The starting design was a nanobody modelled against a DUF3368 domain-containing protein from Methylococcales, with its CDR2 and CDR3 loops resting on the target's strands and neighbouring loops. All structures and binding effects described here came from computation alone.

Target sequence: MAKTDHLLIVADAGPLIHLDELSALDVLSDYAAVLVPNAVWLEVQQHRPQALLQINVKLIRQATPIVSDRVKAMAVLYTLHHGEREALELCLTHPLIC

Starting nanobody: QVQLQESGGGLVQAGGSLRLSCAASGSIAGANVVGWYRQAPGKQRELVAHSYSDGTLKYADSVKGRFTISRDNAKNTVYLQMNSLKPEDTAVYYCNALFIDPYLDVSDYWGQGTQVTVSS

Predicted structure:
């Protein structure tokens, strides 16, 4: 089992596009996979399709918008404190902050 | 539970070709990512090729244009076609399959590896 088997859920295209523009997308390689909602995937594909081809990061296209339900599940599974829950909610409800 | 077994490795002259196979004991059709890694003596294991369930294929720059990953879901087998082999390709090659269940749990399966040796 890999040491870093946590998942990252990306709520906005900006972080993926900007990290690839900086040649730094591989900072996400410590996650087992990076889940990308379909709407975010399509936006990255239109703006910077080469980001989706980076070998060092496992970008998994999500066919449905399960981010909100998965965030609730992650909060329970990882015993997130209230400040951490607020930060996560802000990231999901205000994608530009992320 | 999925078990992965590689085959097809061996000794080959530079410029030659090999086809690696990875047989799975269970279905790989549901795997989010299947792929190949390699590890040369004294080096860290590195990514070679990934095949994603959405049809996306990704290759390391060092093998792009020479290696082709494919899968046959009916046979539960992943392949790596390696052409124009170089001594630098000498390594143990590992098959990998990653599954993410609806509860976001990751199951990451690895084969035992097959040796590929490319002589100059």

Residues are numbered sequentially along each chain, not by an antibody scheme. The binder's H50, Y52 and L98 gathered around target K58, with Y52 also touching target I60. The binder had its own K58, which hydrogen-bonded to the backbone of target L52, Q54 and V57, while framework L47 lay against target I55. In CDR3, I100, L104 and V106 shared target L7. Each variant was made from the parent, the best design so far, and replaced it only if predicted to bind better.

With the swaps T56A and Y103W, binding would probably have been about the same. In the parent, binder T56 only grazed target W41, L52 and L53, and Y103 had no steady partner. The variant could not be placed confidently, so contacts could not explain the tie. The parent stayed.

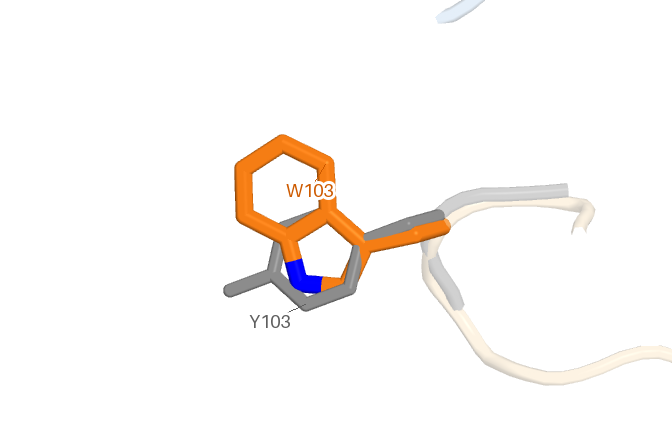
Y103W laid onto the earlier design's pose, with the old side chain gray and the new one orange; target residues, blue in these close-ups, are too distant to be drawn here. Dashes in these pictures mark polar contacts in a single prediction; the text counts only contacts that most of the models share.

The N32R and D108E variant was predicted to bind better, and became the parent. In CDR1, N32 had merely brushed target I60, whereas arginine lay against it and hydrogen-bonded to target Q62. In CDR3, glutamate formed a salt bridge with target K58 that the shorter aspartate had not made. Binder V33 also settled onto target I60. Extra reach plausibly helped at either swapped position.

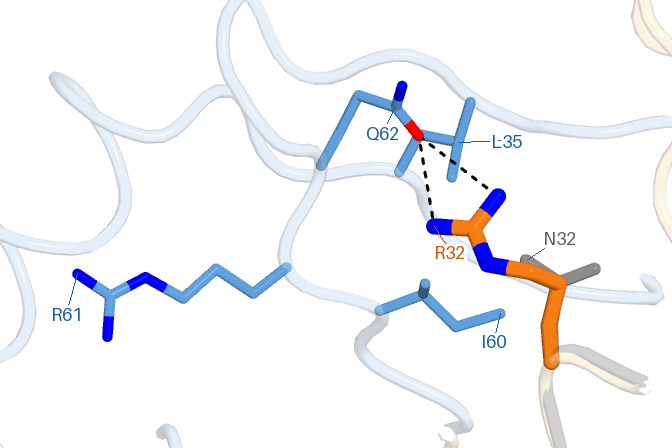
N32R near target L35, I60, R61 and Q62, with the old binder laid onto the new pose.

Y52F and Y103T together yielded a looser predicted binder. Binder Y52 had rested on target K58 and I60, and phenylalanine kept its ring but lacked its hydroxyl. With no reliable pose and a second swap present, the cause remained open.

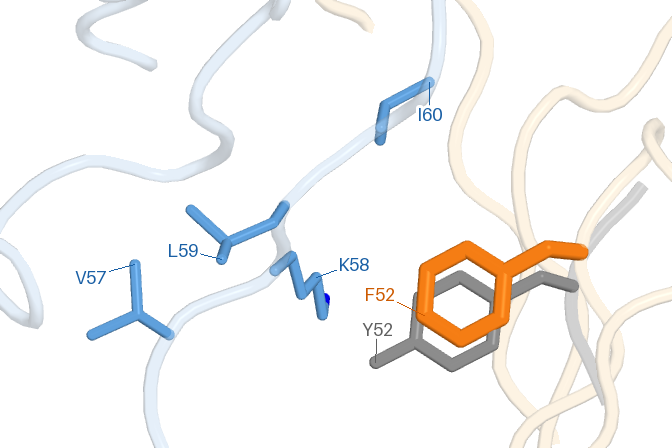
Y52F beside target V57, K58, L59 and I60.

With N96D and L98F, binding would probably have improved, and both were carried forward. Binder L98 had been touching target A33; phenylalanine spread across A32, A33, K58 and I60. Alanines leave room for a broad ring, and a lysine's hydrocarbon stem can lie along one, which may explain the gain. D96 gave up asparagine's faint touch on target K58, and the E108 salt bridge disappeared, so the improvement did not rest on that charge pair.

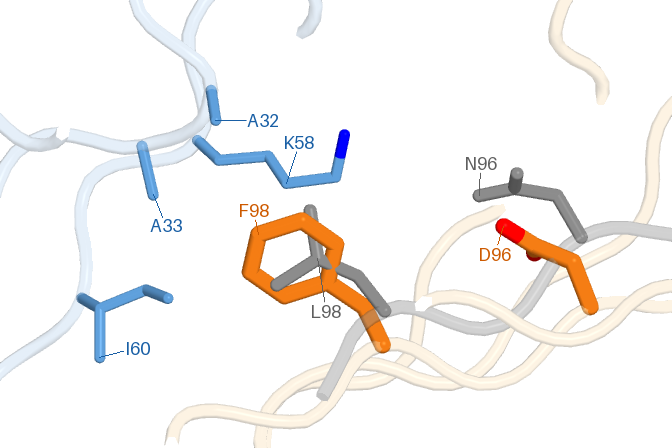
L98F and N96D with target A32, A33, K58 and I60.

For K58H with L104D, the prediction was much weaker binding. The binder's lysine had hydrogen-bonded to the backbone of target L52, Q54 and V57; histidine kept the L52 bond but lost the others, along with the contact to I55. A short, rigid ring probably cannot replace a flexible amine among backbone carbonyls. Meanwhile, position 104 left target H94 and put a charge against greasy L7. The E108 salt bridge returned without rescuing the variant.

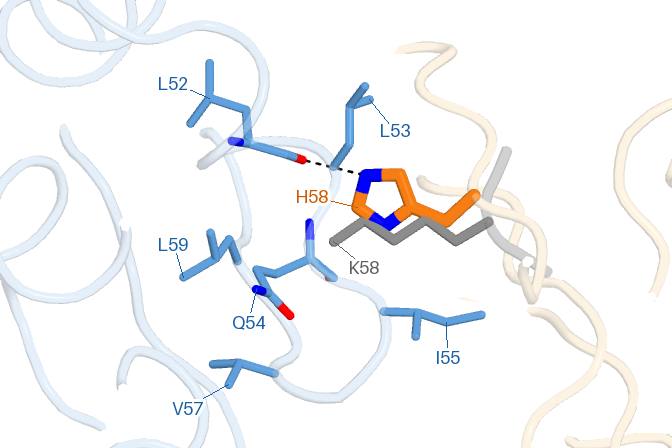
Binder K58H among target L52, L53, Q54, I55, V57 and L59.

Y103F and E108K produced a far looser binder in the model, with no dependable pose. Binder Y103 had only skimmed target H94, and E108 target K58. Placing a lysine near that target lysine may have caused repulsion, though such faint contacts explain little of so large a drop.

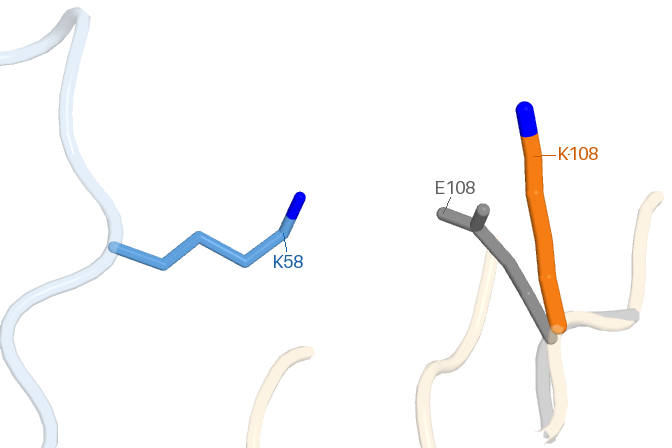
E108K near target K58, with the variant laid onto the earlier design's pose.

Had Y52D and Y103F been adopted, binding would probably have suffered badly. No confident pose emerged. Aspartate removed the binder ring that covered target K58 and I60, and a favorable charge is likely a poor substitute for that surface. Y103F, shared with the previous variant, could also have contributed.

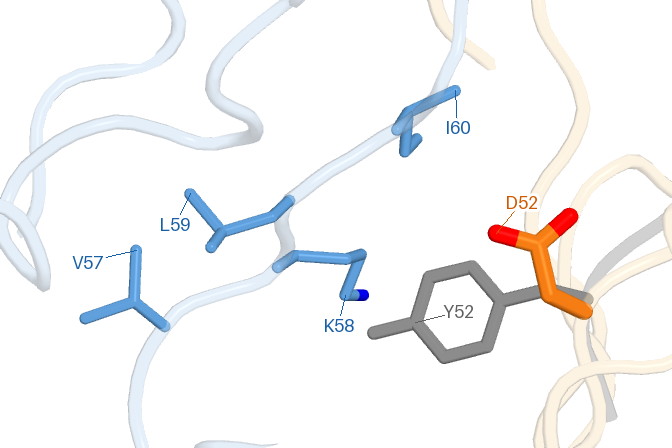
Y52D beside target V57, K58, L59 and I60.

The H50S and Y59A variant was expected to bind better, and took over as parent. Both swaps trimmed CDR2: serine gave up histidine's contact with target K58, and alanine grazed target I55 just as tyrosine had. Elsewhere, binder D54 came to rest on target W41, while binder K58 lost its bond to target L52. Less bulk may have let the loop reseat, but the contacts gave no clear explanation.

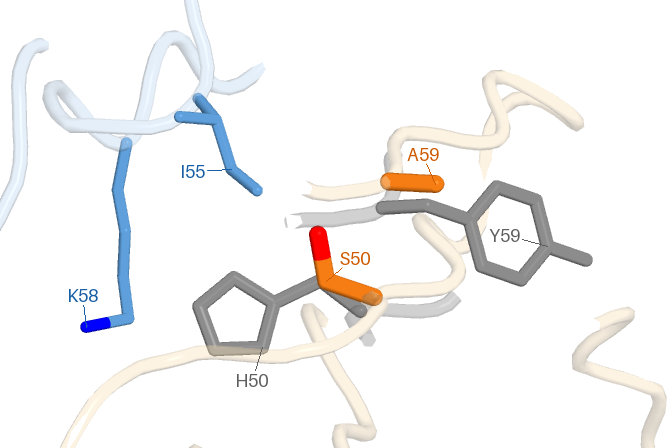
H50S and Y59A with target I55 and K58.

F98D and Y103M gave a much looser predicted binder that could not be positioned with confidence. Binder Y103 had hardly touched target H94, but F98 had covered target A32, A33, K58 and I60. Replacing that ring with a small, water-seeking carboxylate was the likelier source of trouble.

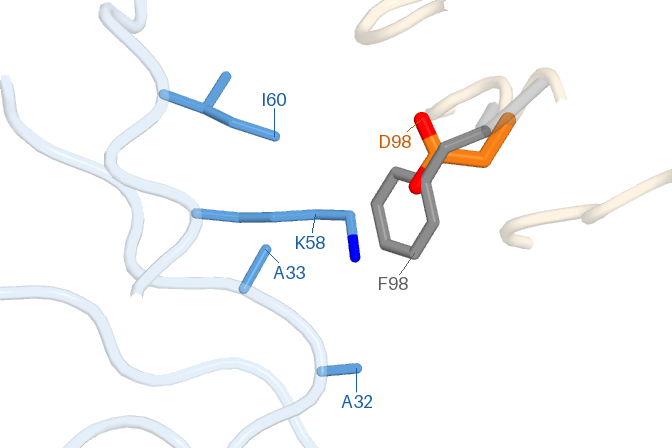
F98D against target A32, A33, K58 and I60, with the variant laid onto the earlier design's pose.

With R32N and F98L, both returns to starting residues, binding would probably have weakened. Asparagine still touched target I60 but lost arginine's hydrogen bonds to Q62 and the R61 backbone. Leucine only brushed target A32 and K58, leaving the ring's patch mostly uncovered. New polar contacts from binder Y37 and E108 to target K58 evidently did not compensate.

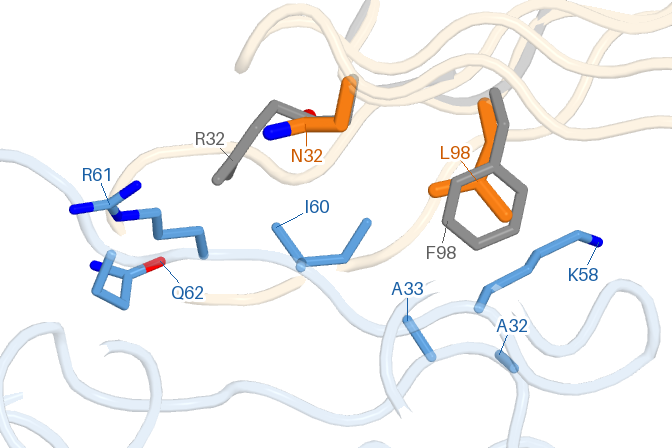
F98L and R32N with target A32, A33, K58, I60, R61 and Q62.

For S53D with V106I, the prediction was better binding, and this variant became the parent. Binder position 53 had no steady partner before or after. Isoleucine kept valine's contact with target L7 and extended to D5. That added carbon offered the visible explanation, although an indirect effect of D53 could not be excluded.

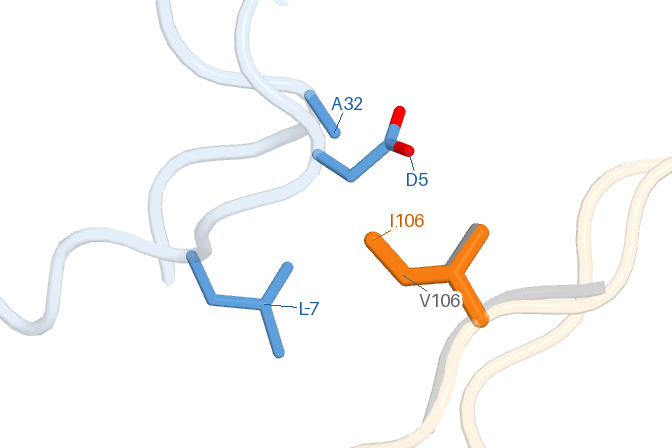
V106I near target D5, L7 and A32, with the old binder laid onto the new pose.

D54E and P102E yielded a binder predicted to be about equal to the parent, which was retained. Glutamate at 54 lay against target W41 and R61 just as aspartate had, suggesting that either length fit. Position 102 exchanged faint contacts with target D69 and R70 for a backbone hydrogen bond to H94, while binder L104 shifted from target L7 to L35 and H94.

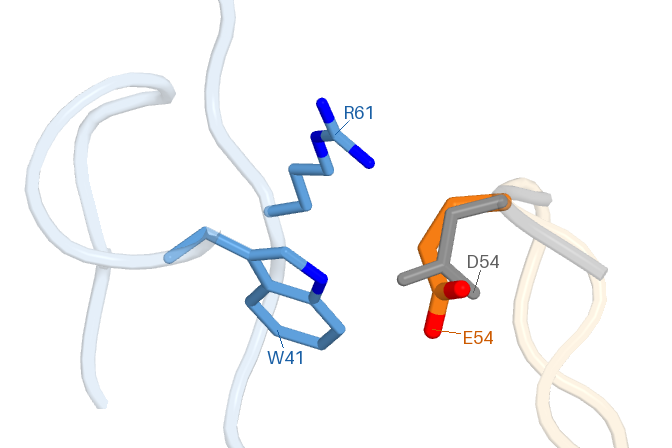
D54E against target W41 and R61.

With R32N and I106S, binding would probably have declined. Asparagine again kept target I60 while losing the hydrogen bonds to R61 and Q62. Small, polar serine barely reached target L7 and A32, where isoleucine had sat against D5 and L7, and binder L104 also slipped off L7. Either the lost bonds or the thinner hydrophobic cover could have been responsible.

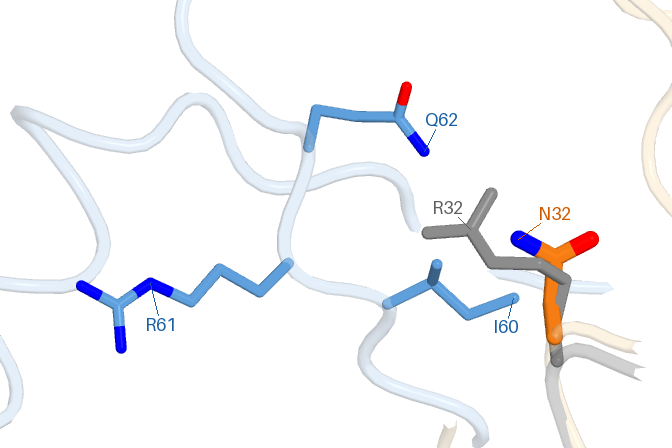
R32N beside target I60, R61 and Q62.

The V33W and F98W variant was computed to bind far worse. Both tryptophans still touched target K58, but both lost I60, which valine and phenylalanine had shared, and W98 also lost A33. Binder D54 left target W41, and I100 left target L7. Two large rings probably crowded the site and disturbed the surrounding fit.

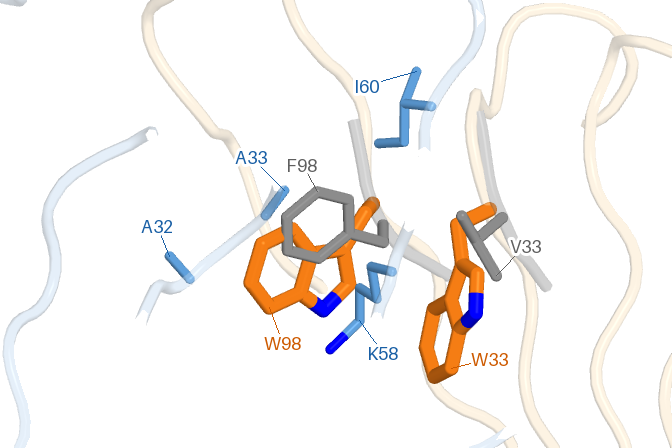
F98W and V33W with target A32, A33, K58 and I60.

Y52F and F98L made for a looser binder in the prediction. F52 kept target K58 and I60 but lost tyrosine's contact with L59, and leucine again merely skimmed the patch that F98 had filled. Binder K58 traded its bond to target V57 for one to L52. A salt bridge from binder D96 to target K58 appeared, once more apparently too little to offset lost packing.

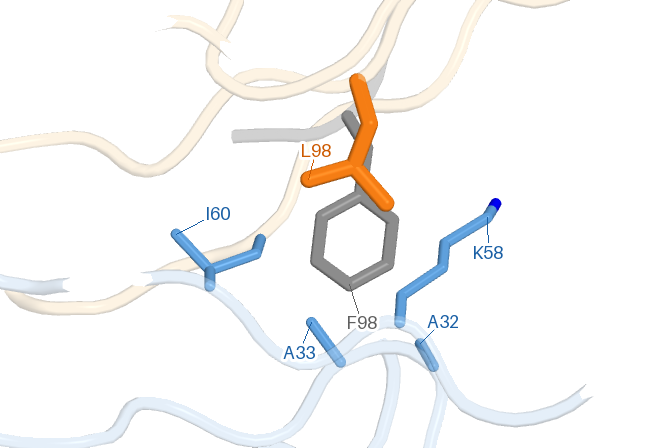
F98L near target A32, A33, K58 and I60.

With Y52E and A59Y, binding would probably have fallen sharply. Where tyrosine had lain along target K58, L59 and I60, glutamate only grazed W41, L59, I60 and R61, forming no salt bridge. Neighbouring binder D54 lost target W41 and R61. Position 59 barely met target I55 either way, which pointed toward the missing ring at 52 as the main cost.

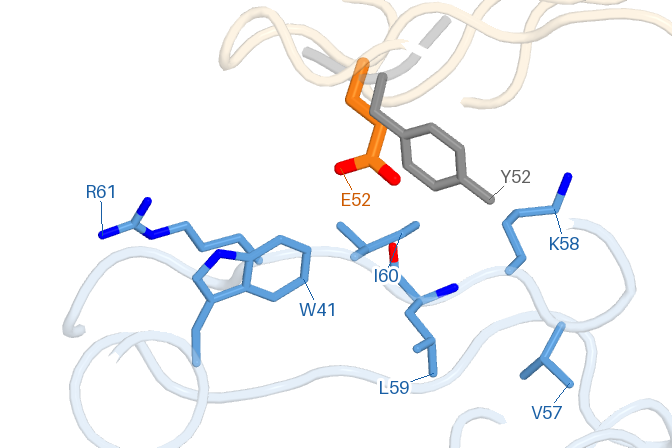
Y52E among target W41, V57, K58, L59, I60 and R61.

For R32K with T56P, the model predicted much weaker binding and gave no trustworthy pose. Lysine kept the charge but lacked the branched tip with which binder R32 could bond to both target R61 and Q62. T56 had scarcely touched target W41, L52 and L53, but proline could have distorted CDR2. The two effects could not be separated.

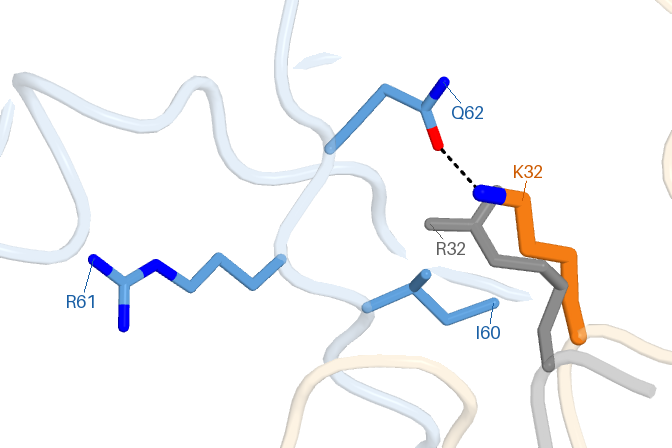
R32K beside target I60, R61 and Q62.

Y52R and Y103F yielded a far looser predicted binder, in a different pose. Instead of lying on target K58, L59 and I60, position 52 formed a salt bridge with target D26 and touched V27. Position 103 lost its backbone hydrogen bond to target R70 and only brushed I97. Arginine may have been unwelcome beside the target's lysine, though the whole binder's movement made individual contacts hard to interpret.

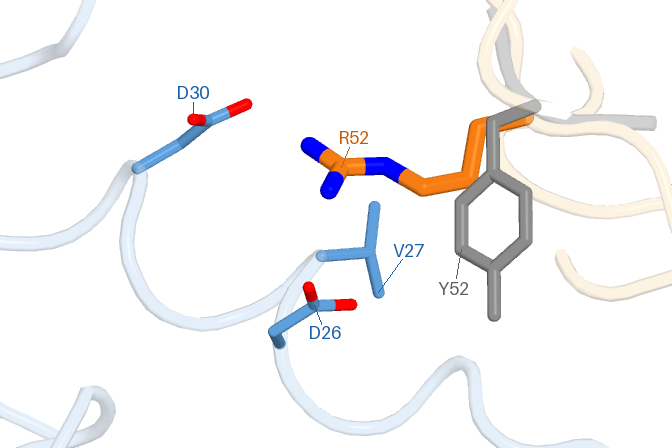
Y52R near target D26, V27 and D30, with the old binder laid onto the new pose.

The best design overall was the parent established by S53D and V106I, which also carried N32R, H50S, Y59A, N96D, L98F and D108E. It was predicted to bind far better than the starting nanobody, with a confidently modelled interface.

Final nanobody: QVQLQESGGGLVQAGGSLRLSCAASGSIAGARVVGWYRQAPGKQRELVASSYDDGTLKAADSVKGRFTISRDNAKNTVYLQMNSLKPEDTAVYYCDAFFIDPYLDISEYWGQGTQVTVSS

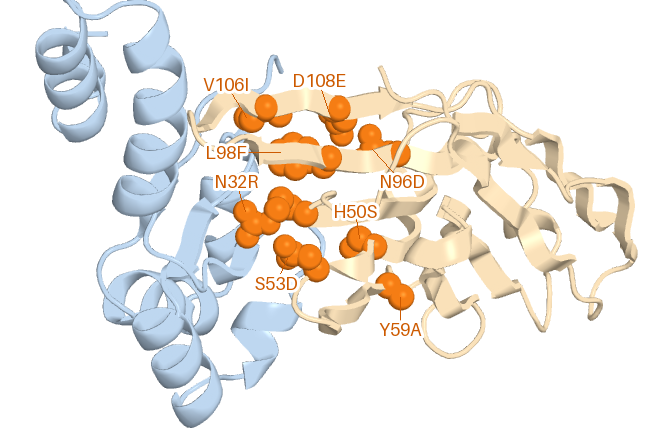
The whole final complex, with the target pale blue, the binder pale orange and side chains that differ from the start as orange spheres.

The predictions favored a binder that covered the target strand around K58 and I60 with well-sized, largely nonpolar side chains: tyrosine at binder 52, phenylalanine at 98 and compact valine at 33. Long polar residues anchored the edges, with binder R32 bonding to target R61 and Q62, and binder K58 to the backbone of target Q54 and V57. Hydrophobic I100, L104 and I106 suited target L7. Small residues were favored at binder 50 and 59, and either acidic residue appeared to serve at 54, against target W41 and R61.

Because the swaps came in pairs, these preferences remain inferences. The predictions argued against charge at binder 52, 98 or 104, paired tryptophans at 33 and 98, shorter side chains at 32 or 58, and serine at 106. They also counselled caution with lysine at 108, proline at 56 and replacing Y103. Salt bridges to target K58 came and went without tracking the outcome; what this target most consistently favored was close packing over that lysine and the nearby I60.